# Minibinder variants against a phosphatidylethanolamine-binding protein

The target is a phosphatidylethanolamine-binding protein from Ecdysozoa.

Target sequence: MFKKLLFSFIVLINLYNKCEGGSELVQKRLREDEIVPDVLQKLSDVDFLKVSYLKNSKADLGNILTPTQVKEQPEIEYDANPNDFYTLLMTDPDAPSRMEPTFREFRHWLVVNIPGNDIENGETVIEYIGSGPPKDTGLHRYVFLVFKQSKGKIDFDGPYVSNHSPLSRPSTSTRDLIDKYDLELVAANFFEAEYDDYVPTVHFQLSGKSG

Starting binder sequence: GIEELQKILREIIALAQASGDQNAMLGAYMAWLFLELFKKKVEEKGEEDEKDFQEALKALKELKRQVEEINASQ

The predicted pose of the binder on its target:
Amino acid sequence: MFKKLLFSFIVLINLYNKCEGGSELVQKRLREDEIVPDVLQKLSDVDFLKVSYLKNSKADLGNILTPTQVKEQPEIEYDANPNDFYTLLMTDPDAPSRMEPTFREFRHWLVVNIPGNDIENGETVIEYIGSGPPKDTGLHRYVFLVFKQSKGKIDFDGPYVSNHSPLSRPSTSTRDLIDKYDLELVAANFFEAEYDDYVPTVHFQLSGKSG
Amino acid sequence: GIEELQKILREIIALAQASGDQNAMLGAYMAWLFLELFKKKVEEKGEEDEKDFQEALKALKELKRQVEEINASQ
């Protein structure tokens, strides 16, 4: 009886530690890879954001994916209160490179007024475009952030941007977005990518030309 | 060639950064993108094509003029 009870207690302690390590691991990775301070000013509790691409490619707190692997919009999963509204952002702080980020940040995807976790019923204001890291610029960070909209629905101040338009994408600020709309970070993830042979297709899309 | 376009790009970026204007920075980004597209054409052809260069040069000069106009309105 004692050995069985002690074993059950040890298993329970390990489950608690794993749960606490989840948010702590996300925060640790965001700091180590300088997402703080390059994108976010500070952190609080933050969940792991599930970001799934085709062919079992996933973001996993700084893993390397290719532009080819991430060319199509991913599936996104997070825990949400069904009565709340959320904002989803994908941003690259390293445009055109991490060493000289002249166009920091480049906004790849922005969806506002998401009811709970139902992204399809959110308002896509900046359509998804995949990673386009220029040749010989090294790894770029592609950061996914989900925010709770603390004041409910927002009236987003900006035009709709298609996946063939550079409008409103370069030289943006996640900090300004957070401050303007009183956003509260609830989940995050990121991957890194460098140039591959798909990148010229991404650049052509951004030129406004139909392919 | 490319060196002339790079010089114009650096001038556009400097003007846009000095203004702090989002539309000026968009202009600088477009100039950068047009230079990247030109570099890709050179890679595909194995040499600089004069028509491609003149198209890129015209685009960068027009973007520079637009960024200068934004700065003058500041």

All structures and outcomes here are computed predictions, and none has been tested experimentally.

## W32T

The first candidate carries W32T, in the binder's second helix, and is predicted to be severely damaging. In the starting design, Trp32 lies against the target's Pro96, Phe103 and Pro134, whose rings suit a broad, flat indole. With the small, branched threonine, the binder cannot be placed reliably, probably because that packing is lost. Trp32 stays.

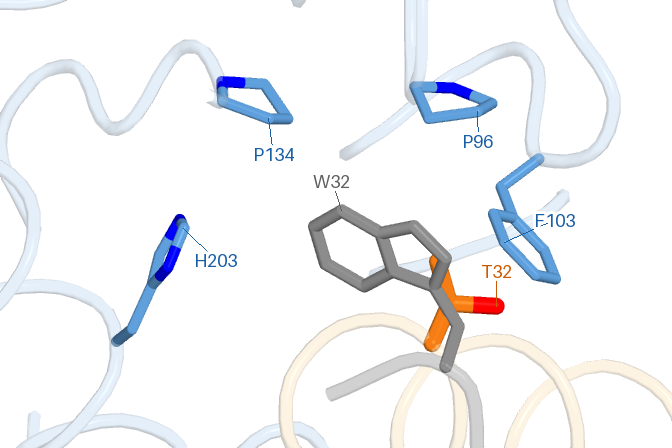
W32T overlaid on the earlier pose, with the old side chain in gray, the new one in orange, and target Pro96, Phe103, Pro134 and His203 in blue. Dashes in these pictures mark polar contacts in a single prediction; the text goes by what most predictions agree on, which may be fewer bonds.

## W32S

W32S also comes out far behind the starting design in the prediction. Serine is smaller still, with almost no nonpolar surface to offer the target rings around Trp32, and again no dependable binding arrangement emerges.

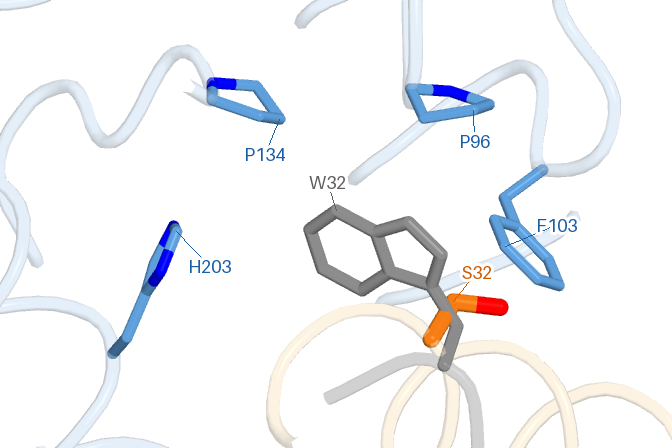
W32S overlaid on the earlier pose, with target Pro96, Phe103, Pro134 and His203.

## W32M

With W32M, the predicted effect is strongly negative. Methionine is long and hydrophobic, yet it too leaves the binder's position uncertain. This suggests that the target's Pro96, Phe103 and Pro134 need the size and shape of the indole as well as its nonpolar character.

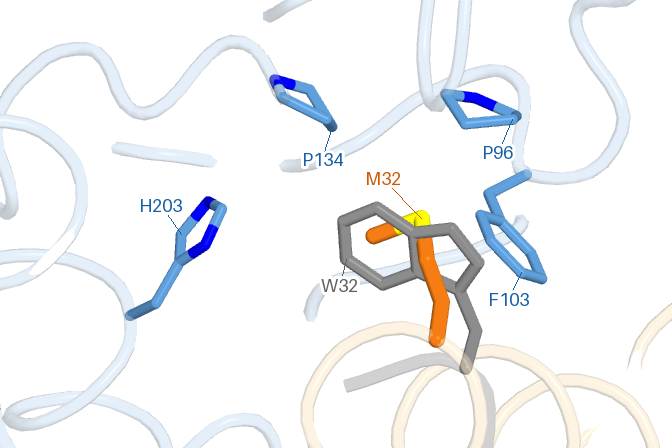
W32M beside target Pro96, Phe103, Pro134 and His203.

## Y29F

Y29F removes a hydroxyl one turn earlier on the second helix, and the modelled interface improves greatly. Both tyrosine and phenylalanine rest against the target's Phe103, Phe106, Pro166 and Pro170, so the contacts alone do not explain the gain. Plausibly the hydroxyl is costly to bury among such nonpolar neighbours. This candidate becomes the best design so far.

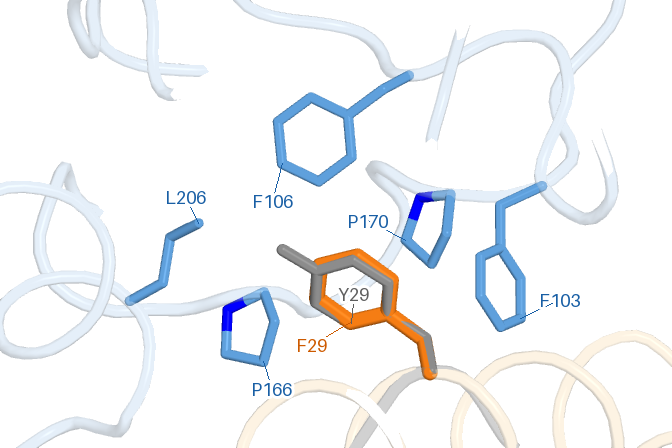
Y29F among target Phe103, Phe106, Pro166, Pro170 and Leu206.

## F34E

F34E, also on the second helix, is predicted to be advantageous. Phe34 has no consistent partner on the target, whereas Glu34 forms a salt bridge with its Lys209, and the binder's Leu37 now leans on that lysine too. The benefit likely comes from exchanging an unused hydrophobic group for a complementary charge. The mutation is kept alongside Y29F.

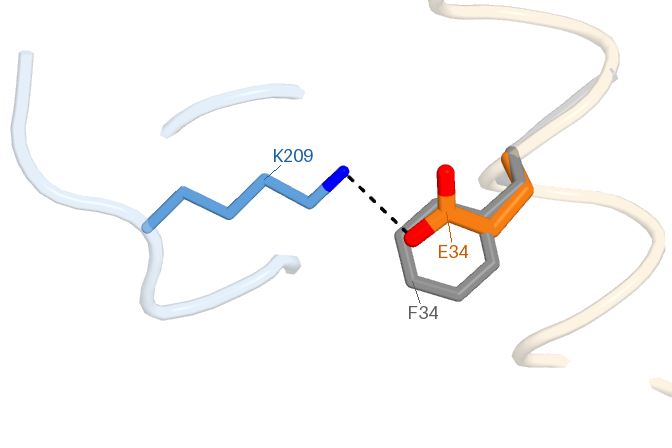
F34E with target Lys209.

## Q22K, K40T and E43D

This candidate combines Q22K, K40T and E43D along the second helix, and it comes out ahead in the prediction. Gln22 only grazes the target's Pro170, Ser171 and Thr172, and Lys22 just brushes Ser171 and Thr172. Thr40 meets target Pro200 as Lys40 does, while Asp43 preserves the salt bridge from Glu43 to target Lys135. Such similar contacts offer no clear explanation, and no single mutation can be credited. All three are carried forward.

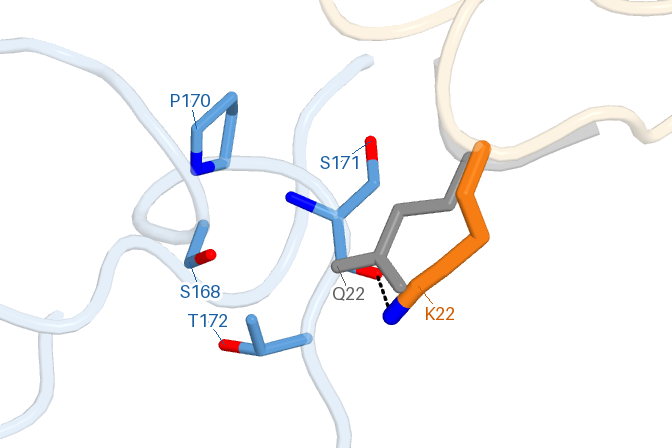
Q22K near target Ser168, Pro170, Ser171 and Thr172.

## F29Q

The modelled interface deteriorates sharply with F29Q. In the best design so far, Phe29 touches the target's Phe103, Phe106, Pro166, Pro170 and now Leu206. Glutamine retains only Phe103 and Pro170, and Ile13, on the binder's first helix, loses its hold on target Thr102 and Phe103. A flexible polar amide seems a poor filling for this hydrophobic site, and Phe29 remains.

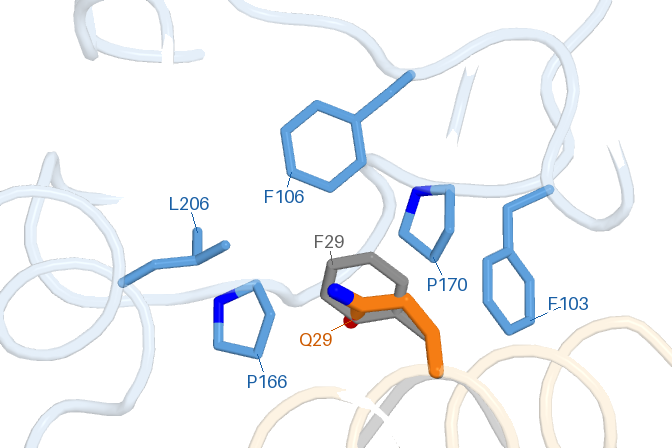
F29Q among target Phe103, Phe106, Pro166, Pro170 and Leu206.

## K22Q

K22Q restores the starting residue and is predicted to be tolerated, with no appreciable change. Where lysine skims the target's Ser171 and Thr172, glutamine hydrogen-bonds to the backbone of Pro170 and Ser171. The tie suggests that the earlier triple mutation owes its gain more to K40T, E43D or both than to Q22K. The best design so far keeps Lys22.

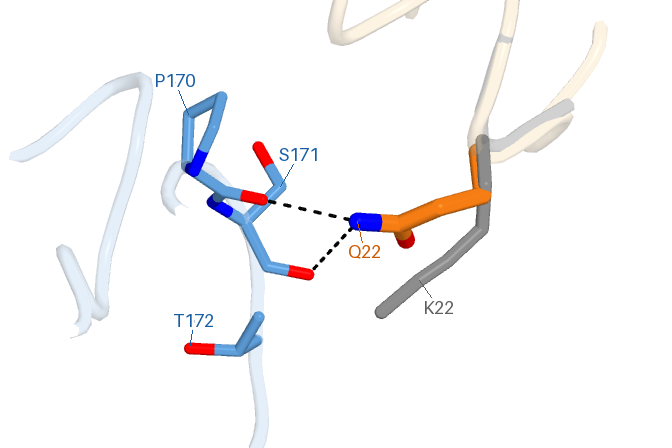
K22Q beside target Pro170, Ser171 and Thr172.

## K22Y

For K22Y, the predicted effect is neutral. Tyrosine engages the target loop more closely than lysine does, resting on Ser168 and Ser171 and hydrogen-bonding to the backbone of Ser168 and Pro170. These bonds may merely replace ones to water, which would fit the glutamine result too. The mutation is not adopted.

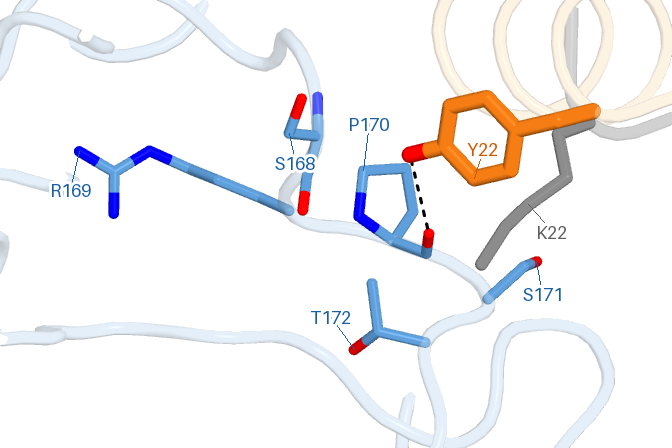
K22Y with target Ser168, Arg169, Pro170, Ser171 and Thr172.

## F29I

F29I falls far behind the best design so far in the prediction. Isoleucine still meets the target's Phe103, Pro166 and Pro170 but misses Phe106 and Leu206. Nearby, binder Leu26 loses target Pro170, while binder Trp32 and Leu33 pick up target His203 and Pro166, respectively. As at position 32, hydrophobicity appears insufficient without the reach and flat face of a ring.

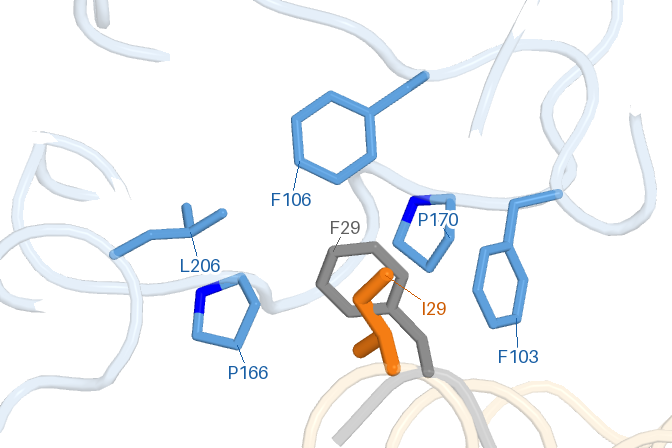
F29I among target Phe103, Phe106, Pro166, Pro170 and Leu206.

## L26V, F29A and E34K

Together, L26V, F29A and E34K are predicted to be highly damaging. Leu26, on the second helix, covers the target's Pro166, Leu167 and Pro170, whereas valine only brushes Ser171. Ala29 keeps just target Phe103 and Pro170, and Lys34 forfeits the salt bridge to target Lys209.

The binder also shifts. Its Trp32 trades target Pro134 for Ala95, and its Leu33 leaves target His203 and Leu206. A new salt bridge from Lys22 to target Asp176 and packing of Met30 against target Pro166 do not compensate. Losing the Phe29 ring probably contributes, given the other results there, but the three effects cannot be separated.

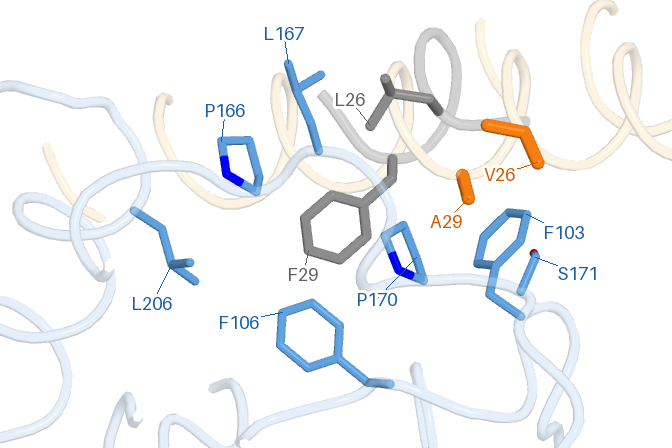
F29A and L26V with target Phe103, Phe106, Pro166, Leu167, Pro170, Ser171 and Leu206.

## L33M, E34I and E36D

With L33M, E34I and E36D in the middle of the second helix, the modelled interface deteriorates greatly. Leu33 sits against His203, Leu206 and Ser207 on a target helix, and methionine gives up Ser207. Ile34 cannot pair with target Lys209, and Asp36 only grazes target Pro134 and His203, where the longer Glu36 rests on His203. Binder Phe29 also loses target Leu206, and binder Leu37 loses target His203 and Phe204. The grip on this helix seems to loosen as a whole, although no one mutation can be blamed.

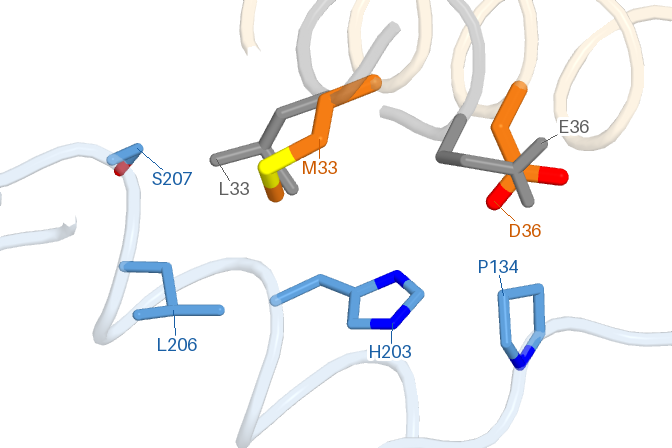
L33M and E36D with target Pro134, His203, Leu206 and Ser207.

## L26Q

L26Q comes out about level in the prediction. Glutamine keeps leucine's packing against the target's Leu167 and Pro170, and exchanges the packing on Pro166 for hydrogen bonds to the backbone of Pro166 and Ser168. These polar contacts may offset the lost nonpolar surface. The best design so far retains Leu26.

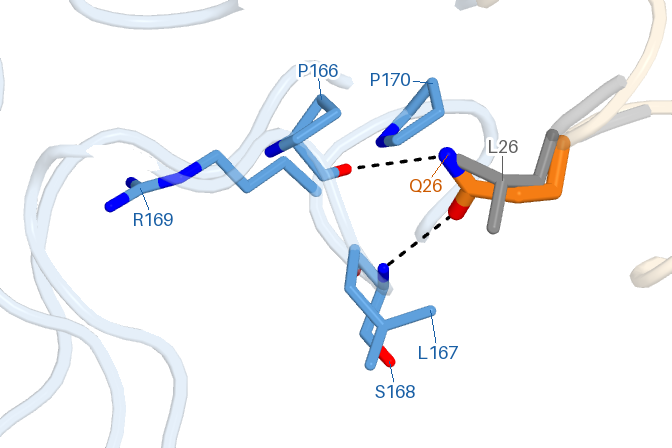
L26Q along target Pro166, Leu167, Ser168, Arg169 and Pro170.

## L37M

L37M, on the second helix, is predicted to be tolerated, without clear gain or loss. Methionine keeps leucine's contacts with the target's His203, Phe204 and Lys209 and extends to Ser207. Either hydrophobic side chain apparently covers this surface adequately, and Leu37 stays.

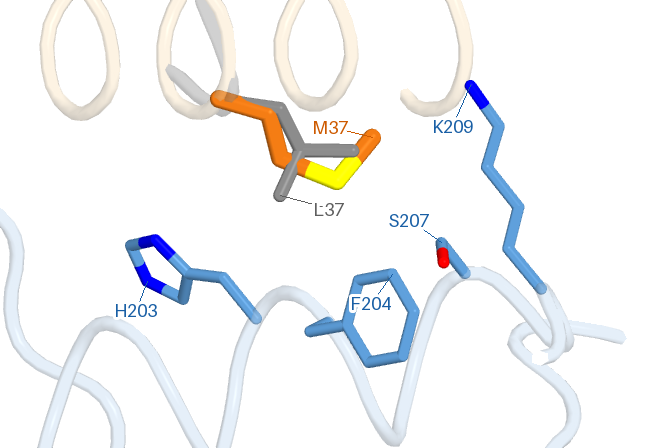
L37M against target His203, Phe204, Ser207 and Lys209.

## L33H

The predicted effect of L33H is negative. Like leucine, histidine lies against the target's His203, Leu206 and Ser207, and it adds a hydrogen bond to the His203 backbone. However, binder Leu26, Glu36 and Leu37 lose their packing on target Pro166, His203 and Phe204, respectively. Accommodating the polar ring may unsettle the rest of the helix, and the mutation is not kept.

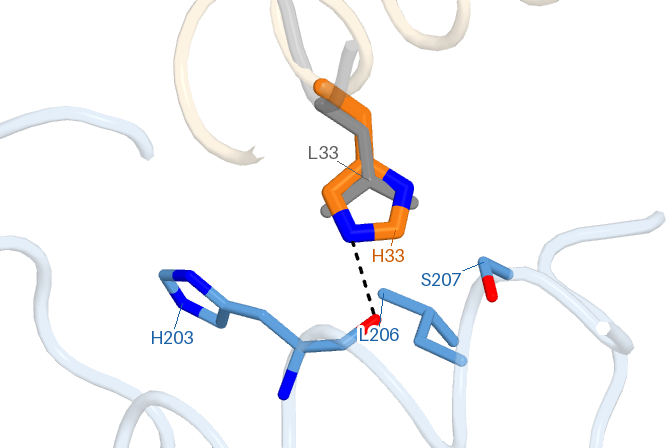
L33H against target His203, Leu206 and Ser207.

## The design with Q22K, Y29F, F34E, K40T and E43D

The best design overall carries these five mutations and comes out far ahead of the start, with a confidently predicted interface.

Final sequence: GIEELQKILREIIALAQASGDKNAMLGAFMAWLELELFKTKVDEKGEEDEKDFQEALKALKELKRQVEEINASQ

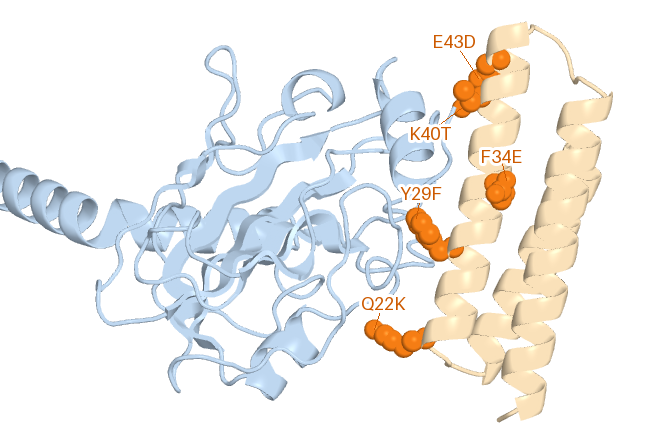
The whole final complex, with the target in pale blue, the binder in pale orange and the side chains that differ from the start as orange spheres.

## What the predictions favor

The predictions favor a binder helix that presents two aromatic side chains around the target's Phe103. Binder position 29 does best with phenylalanine, which also reaches target Phe106, Pro166, Pro170 and Leu206, and position 32 with tryptophan, against target Pro96 and Pro134. Binder Ile13, Met25 and Ala28 also touch Phe103, though they are never varied.

Along the target helix around His203, the favored binder residues are leucine at 33 and leucine or methionine at 37. Glutamate is favored at 34, opposite target Lys209, and either acidic residue at 43 pairs with target Lys135. Thr40 and Asp43 are supported only as part of a combined change. Binder position 22 accepts lysine, glutamine or tyrosine, and 26 accepts leucine or glutamine.

The predictions argue against smaller or nonaromatic residues at 29 and 32, a tyrosine hydroxyl at 29 and histidine at 33. Extra hydrogen bonds to the target backbone bring no predicted gain in these candidates, so preserving the aromatic packing and the complementary charges takes priority.